# Fitting two helices to a DUF5675 domain

How does a small protein cover a surface where oily and charged side chains sit side by side? The target here, a DUF5675 domain-containing protein from Gammaproteobacteria, poses that problem. Its strands mix isoleucines and aromatic rings with lysines and a glutamate, and a neighboring loop adds more rings. A binder has to shield the nonpolar parts from water without stranding the charges.

Target sequence: MKQEPFLKLITKNIPSVGTFGELFVGGFKQAVSVEREWQDNEKNISCVPAGRYKLIPHYSEKFGHVYALDNEALGVTPFGPSQRTLIYIHSANFPHELQGCIAFGETYHPFEWGVSDSKLATNKIYDLIKEQNIDEIEIIRY

Starting minibinder, 64 residues: SEKEALIEIKEESLEQLMAIVALTKAKMKKTKDPKEKERLEEFIEQVIDFHKDQMEIVKEIIGQ

Predicted starting complex, target first:
């Protein structure tokens, strides 16, 4: 059987700023990323724990069609009960625009901590997820 | 192949770092506010350190 592709997200926490990283498929970089700083998995203020999450297609009234992260053992599910719910991949350029969700960018922002062109990059990742039947993201934090 | 992927990652990371530094330095030359100039200078230092660390981490993980 062929090994199915998955997203691999490799990040580093920048204290008092946010969490930044790079997204890979098959060892090839696809995007840069931005999340909230790690704050002990606290609802609405922290990025989610490192680990492997299923990607669940979901419709958000605010963001439209997105993907939700699901790993019950890590306390992150689309609808709960769990420590974290409604954690999506959606577009945003800066950490303060996220409440624990994950956004992608084409490049890191040139003047302040953030990413650039998040709508373009995130939509390309949505297309990649569909095209390759990707259903998981592995998040590695340093 | 993994070697090809690592070469591409290294080249892309260096190109992105060089672009950020160049753009930020250009903004520093146009900026008159001393506090903003200092922030941009500190940002460059932090970005360089971040890219160095991130490249080492990525090489370790992808190169496995």
């Amino acid at each position: 059987m062929k090994q199915e592709p998955f997203l691999k997200l490799i990040t580093k926490n920048i204290p008092s700023v946010g969490t930044f990283g790079e997204l890979f498929v098959g060892g090839f970089k696809q995007a840069v990323s931005v999340e909230r700083e790690w704050q002990d998995n606290e609802k609405n203020i922290s990025c989610v724990p490192a680990g492997r999450y299923k990607l669940i297609p979901h419709y958000s009234e605010k963001f439209g069609h997105v993907y939700a992260l699901d790993n019950e053992a890590l306390g992150v599910t689309p609808f709960g009960p769990s420590q974290r719910t409604l954690i999506y991949i959606h577009s945003a350029n800066f950490p303060h625009e996220l409440q624990g969700c994950i956004a992608f960018g084409e490049t890191y922002h040139p003047f302040e901590w953030g990413v650039s062109d998040s709508k373009l990059a995130t939509n390309k990742i949505y297309d990649l997820i569909k095209e390759q039947n990707i259903d998981e993201i592995e998040i590695i934090r340093y | 192949s993994e070697k090809e992927a690592l070469i591409e990652i290294k080249e892309e990371s260096l190109e992105q770092l060089m672009a950020i530094v160049a753009l930020t330095k250009a903004k520093m030359k146009k900026t008159k506010d001393p506090k903003e100039k200092e922030r941009l200078e500190e940002f460059i230092e932090q970005v360089i350190d971040f890219h160095k660390d991130q490249m080492e981490i990525v090489k370790e993980i992808i190169g496995q």

Every structure and binding effect described here is computed, and nothing has been measured.

The binder's first helix runs from target F24 and F28 to the loop spanning Y108 to W113. Its second helix returns from that loop across the strands. Each candidate is compared with the baseline, the best design so far, and its changes carry forward only if it becomes the new baseline.

## Q54->F

Binder Q54, in the second helix, hydrogen-bonds to the backbone of target I10. With phenylalanine there, predicted binding is much weaker, and the change is dropped. No reliable pose emerges. The ring cannot make that hydrogen bond and, in this sequence, apparently finds nothing to compensate.

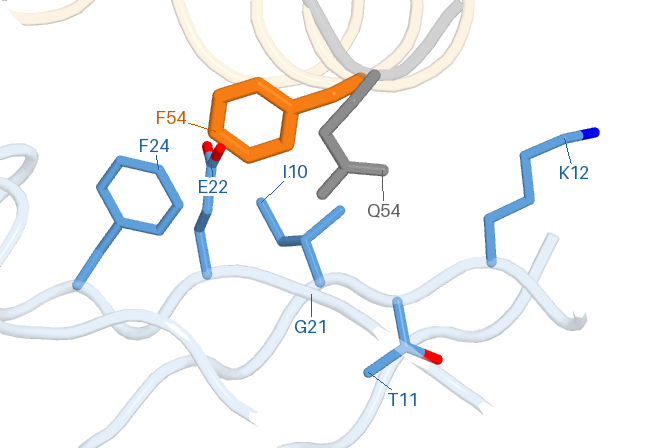
Q54->F overlaid on the earlier pose near target I10 and E22, with the old side chain gray, the new one orange and target residues blue. The close-ups each come from a single predicted structure, whose polar contacts are dashed; some don't hold up in repeat predictions, and the text doesn't count them.

## K27->Q and I62->A

At opposite ends of the interface, binder K27 rests against target F111, while binder I62 touches target F24 and G27. The pair brings a predicted loss and is set aside. Glutamine still reaches F111, but alanine has no lasting contact, and several contacts elsewhere shift. Lost nonpolar bulk is a plausible cause, though neither change is tested alone.

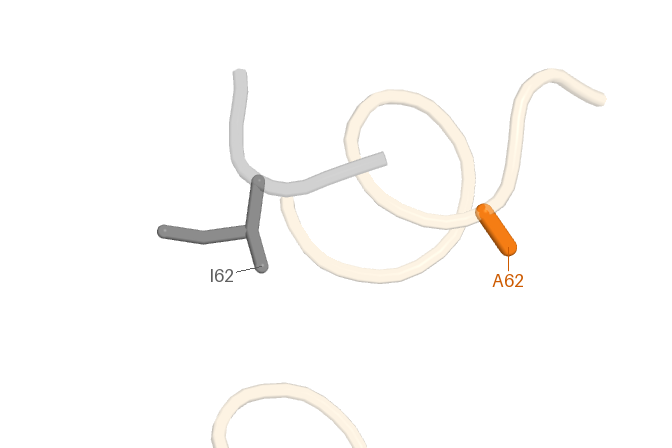
I62->A, with the old binder overlaid on the new pose and no target residue near enough to draw.

## R39->F and I57->W

In the second helix, R39 hydrogen-bonds to the backbone of target F111, and I57 leans on target Y142. These changes are predicted to destabilize the complex severely, so the baseline stands. Without a trustworthy pose, the lost hydrogen bond and crowding by tryptophan are both only suspects.

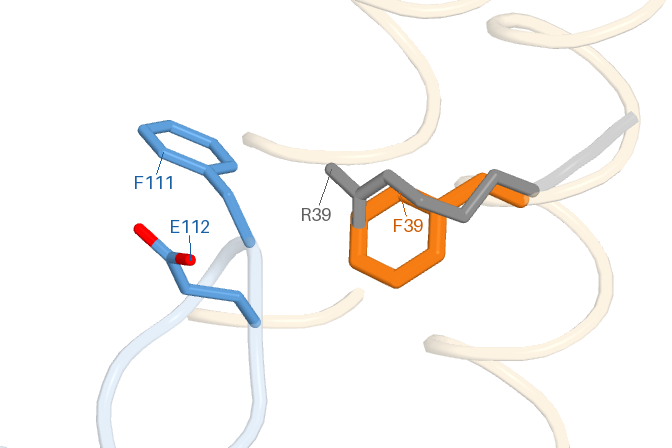
R39->F overlaid on the earlier pose, beside target F111 and E112.

## I57->L and V58->Y

Binder I57 meets target Y142, and its neighbor V58 touches target I10 and F24. Predicted binding is about the same, and neither change is kept. Leucine preserves the Y142 contact, while tyrosine lies against F24 and hydrogen-bonds to target E22. Binder Q54 loses its backbone bond, so gains and losses may cancel.

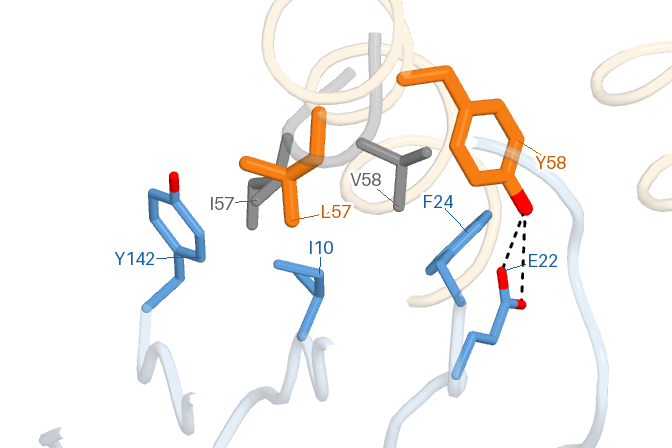
I57->L and V58->Y among target I10, E22, F24 and Y142.

## Q16->F and D53->E

Q16, in the first helix, touches target T107 and hydrogen-bonds to the backbone of Y108. Binder D53 forms a salt bridge with target K12. The result is a large predicted loss, and the candidate is discarded. Its placement is too uncertain to explain why, though the ring may suit this spot poorly or the longer acid may misalign the bridge.

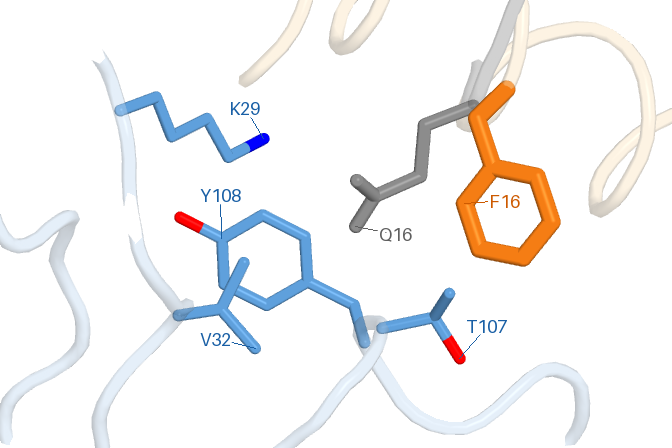
Q16->F overlaid on the earlier pose, near target K29, T107 and Y108.

## Q16->D and E60->K

Binder Q16 contacts target T107 and Y108, whereas E60, in the second helix, has no consistent partner. Predicted binding is stronger, making this the new baseline. Aspartate trades glutamine's contacts for a salt bridge with target K29, and binder K60 stays off the interface. The new charge pair is the likelier explanation, but a contribution from K60 cannot be excluded.

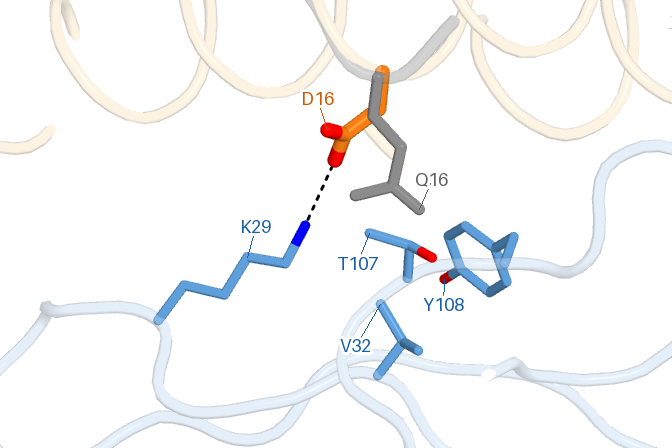
Q16->D with target K29, V32, T107 and Y108.

## K27->L and F43->H

Both binder residues face the target loop: K27 touches F111, and F43 spreads across P110, F111, E112 and W113. This candidate has far weaker predicted binding and is dropped. Leucine retains the F111 contact, but histidine misses P110. A smaller, more polar ring may cover the loop less well, although removing the lysine could also matter.

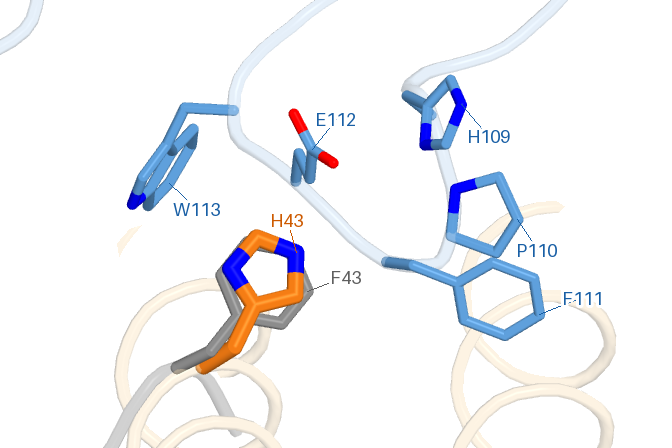
F43->H against the target loop from H109 to W113.

## I62->F

Near the binder's C-terminus, I62 now touches target I10, F24 and G27. Phenylalanine leaves predicted binding essentially unchanged, so isoleucine stays. The ring keeps those partners and adds target K8, suggesting that this edge has room for extra bulk but offers little reward for it.

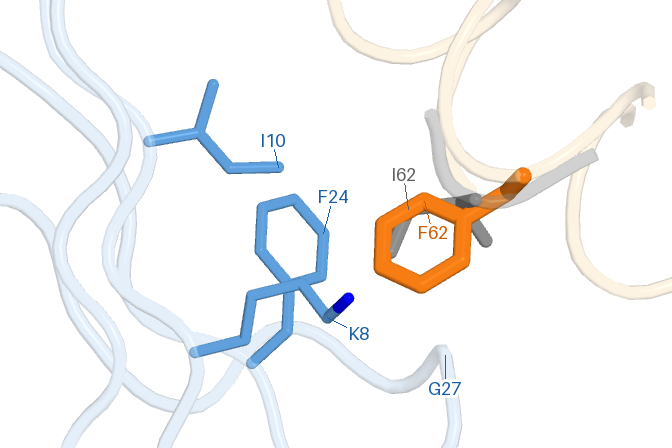
I62->F beside target K8, I10, F24 and G27.

## I20->L and F50->M

Binder I20 sits against target P110. F50, midway along the second helix, nestles among target K12, I14, F20, Y108 and W113. A large predicted loss rules out the pair, and no dependable pose is found. Flexible methionine may be a poor substitute for a flat ring where strands and loop meet, but leucine's share is unknown.

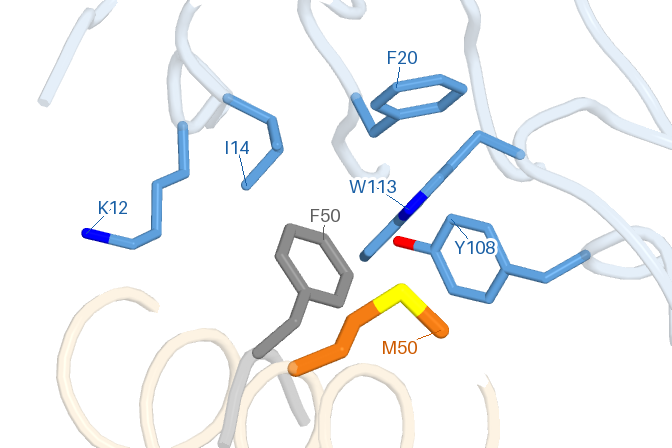
F50->M overlaid on the earlier pose, among target K12, I14, F20, Y108 and W113.

## F43->W and I57->L

Binder F43 covers target P110 through W113, and binder I57 contacts target Y142. There is no clear predicted gain or loss, and the baseline holds. Both replacements keep those contacts. Tryptophan adds a hydrogen bond to the P110 backbone while binder Q46 loses its bond to W113, possibly an even trade.

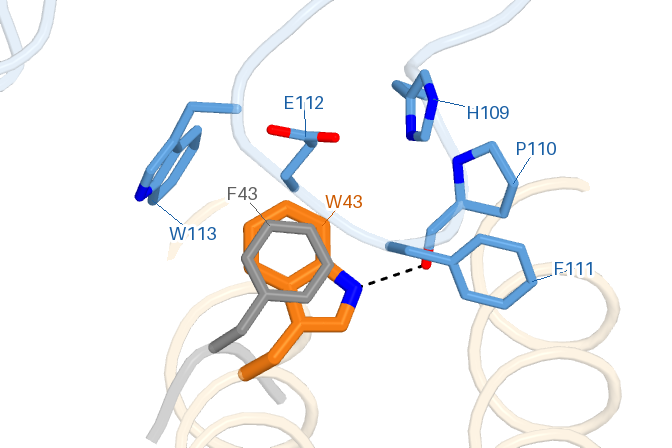
F43->W alongside target P110, F111, E112 and W113.

## F50->N

This change acts on binder F50 alone, between target K12, I14 and F20 on the strands and Y108 and W113 on the loop. It is predicted to destabilize the complex greatly, and F50 stays. The candidate has no convincing pose. Small, polar asparagine probably cannot fill this largely nonpolar hollow.

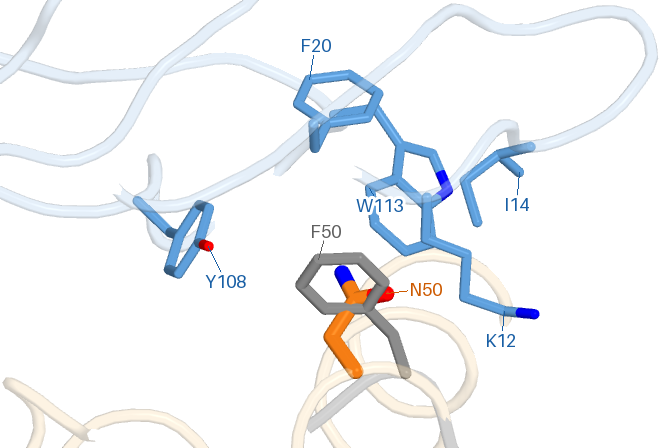
F50->N overlaid on the earlier pose, near target I14, F20, Y108 and W113.

## I9->F and Q54->N

I9, in the first helix, touches target F24. In the current baseline, binder Q54 hydrogen-bonds to target E22 as well as the I10 backbone. Predicted binding is much weaker, and both changes are dropped. The new ring reaches target E22, F24 and K29, but asparagine keeps only the E22 bond, and binder I62 loses its contacts. Either the larger ring or the shorter amide could be unseating this end of the binder.

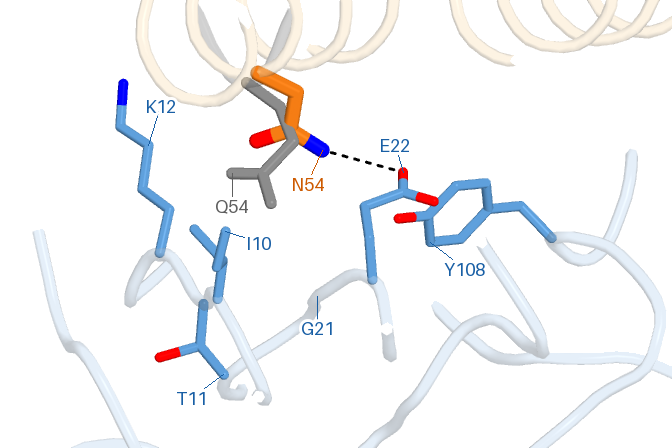
Q54->N near target I10, T11, G21 and E22.

## L23->K

L23, in the first helix, lies against target P110. Lysine makes little difference to predicted binding and is not adopted. It touches P110 too, presumably using its hydrocarbon stem as leucine's stand-in while its charge remains in water.

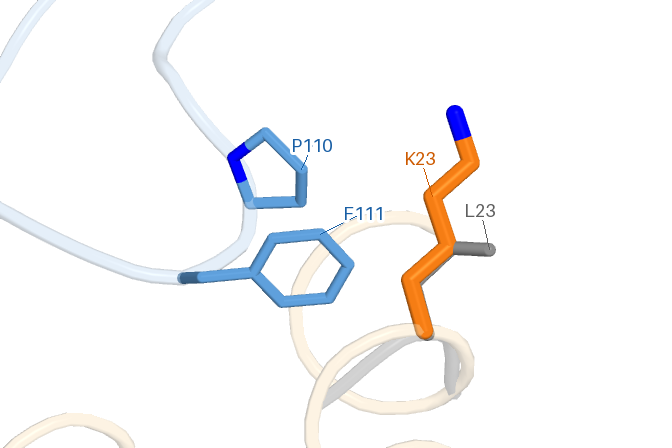
L23->K next to target P110 and F111.

## Q54->F

Binder Q54, bonded to target E22 and the I10 backbone, is replaced on a baseline that now carries D16 and K60. The change yields a predicted gain and is kept. The ring lies over target I10, T11, G21 and E22. Binder I57 gains contact with target K12, while binder D53 loses its salt bridge and V58 leaves target I10.

Broad packing on the strands seems to outweigh the lost polar bonds. The same change gives a large predicted loss in the starting design, so its effect depends on Q16->D, E60->K or both. Perhaps they seat the helices in a way that admits the ring.

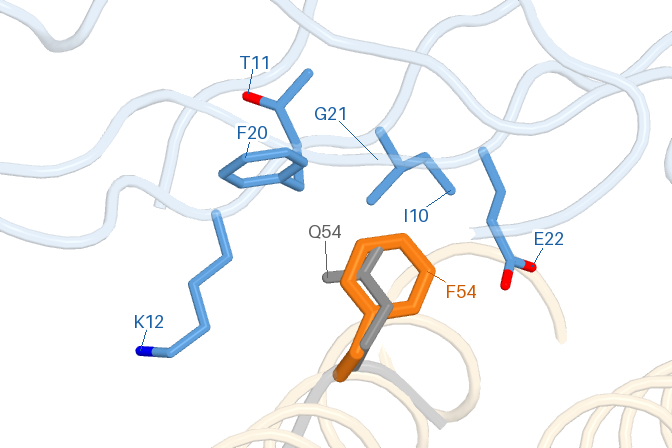
Q54->F with target I10, T11, G21 and E22.

## S13->N and L23->K

In the first helix, S13 makes no persistent target contact and L23 touches target P110. Predicted binding is much stronger, and both changes enter the baseline. Asparagine hydrogen-bonds to target E22 and K29, while lysine maintains the P110 contact.

Because L23->K alone is neutral on the preceding baseline, N13 probably supplies most of the gain. Its amide reaches farther than serine's hydroxyl and can donate to a glutamate while accepting from a lysine.

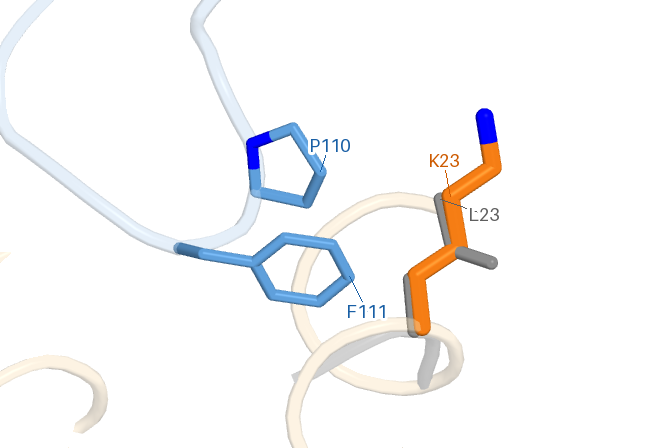
L23->K beside target P110 and F111.

## A5->P

Binder A5, early in the first helix, only grazes target G27. Proline causes a large predicted loss, so alanine remains. The new residue sits against G27 and binder I62 picks up target F24, so the contacts do not explain the result. Proline lacks a backbone amide hydrogen and may distort the helix.

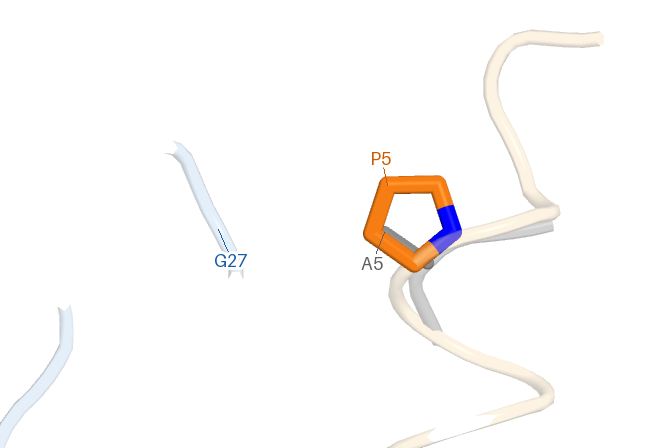
A5->P near target G27.

## T24->S and I61->V

Binder T24 hydrogen-bonds to the backbone of target P110, and binder I61 touches target I10, I140 and Y142. Predicted binding holds level, leaving the baseline in place. Both smaller residues preserve those interactions, and binder K23 and I62 gain contacts with target F111 and F24, respectively. The trimmed methyl groups appear dispensable.

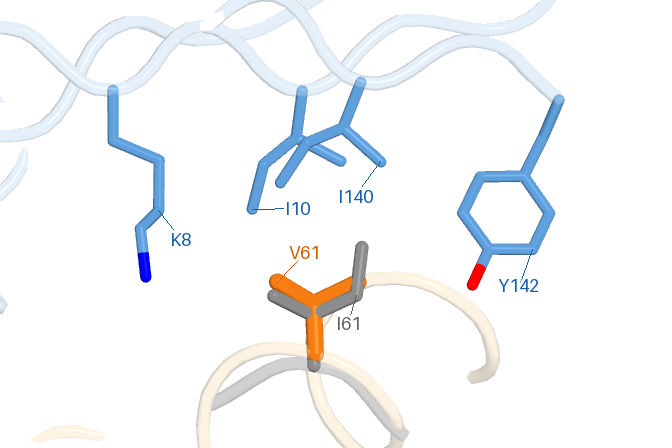
I61->V among target K8, I10, I140 and Y142.

## The final design: S13->N, Q16->D, L23->K, Q54->F and E60->K

The best design overall has a confidently modelled interface and much stronger predicted binding than the start.

Final sequence: SEKEALIEIKEENLEDLMAIVAKTKAKMKKTKDPKEKERLEEFIEQVIDFHKDFMEIVKKIIGQ

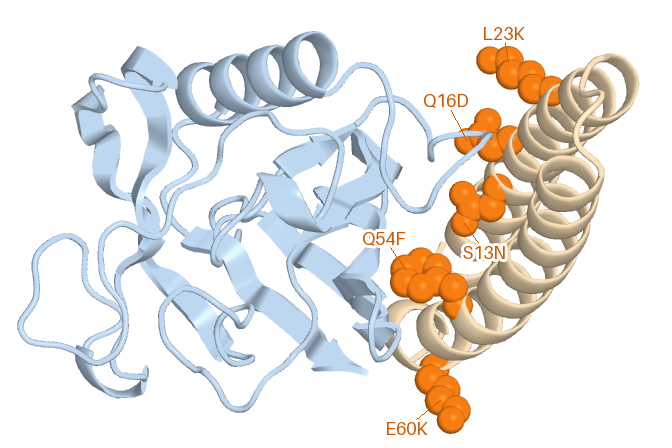
The final complex, with the target pale blue, the binder pale orange and side chains that differ from the start as orange spheres.

## What this target wants

The predictions favor aromatic rings along the binder's second helix. Position 43 covers the target loop with phenylalanine or tryptophan, and F50 fills the junction of loop and strands. F54 lies across the strands, though it helps only with D16 and K60 already present in the designs tried.

On the first helix, they favor polar partners for the target's charges: N13 bridging target E22 and K29, and D16 pairing with K29. Around these, aliphatic side chains at binder positions 57, 61 and 62 cover target I10, I140 and Y142, and conservative swaps at 24, 57 and 61 are tolerated.

The predictions argue most directly against a small polar residue at binder position 50 and proline at 5. Paired changes also cast doubt on methionine at 50, histidine at 43, asparagine at 54, alanine at 62 and large rings at 9, 16, 39 or 57, although none of these is tested alone.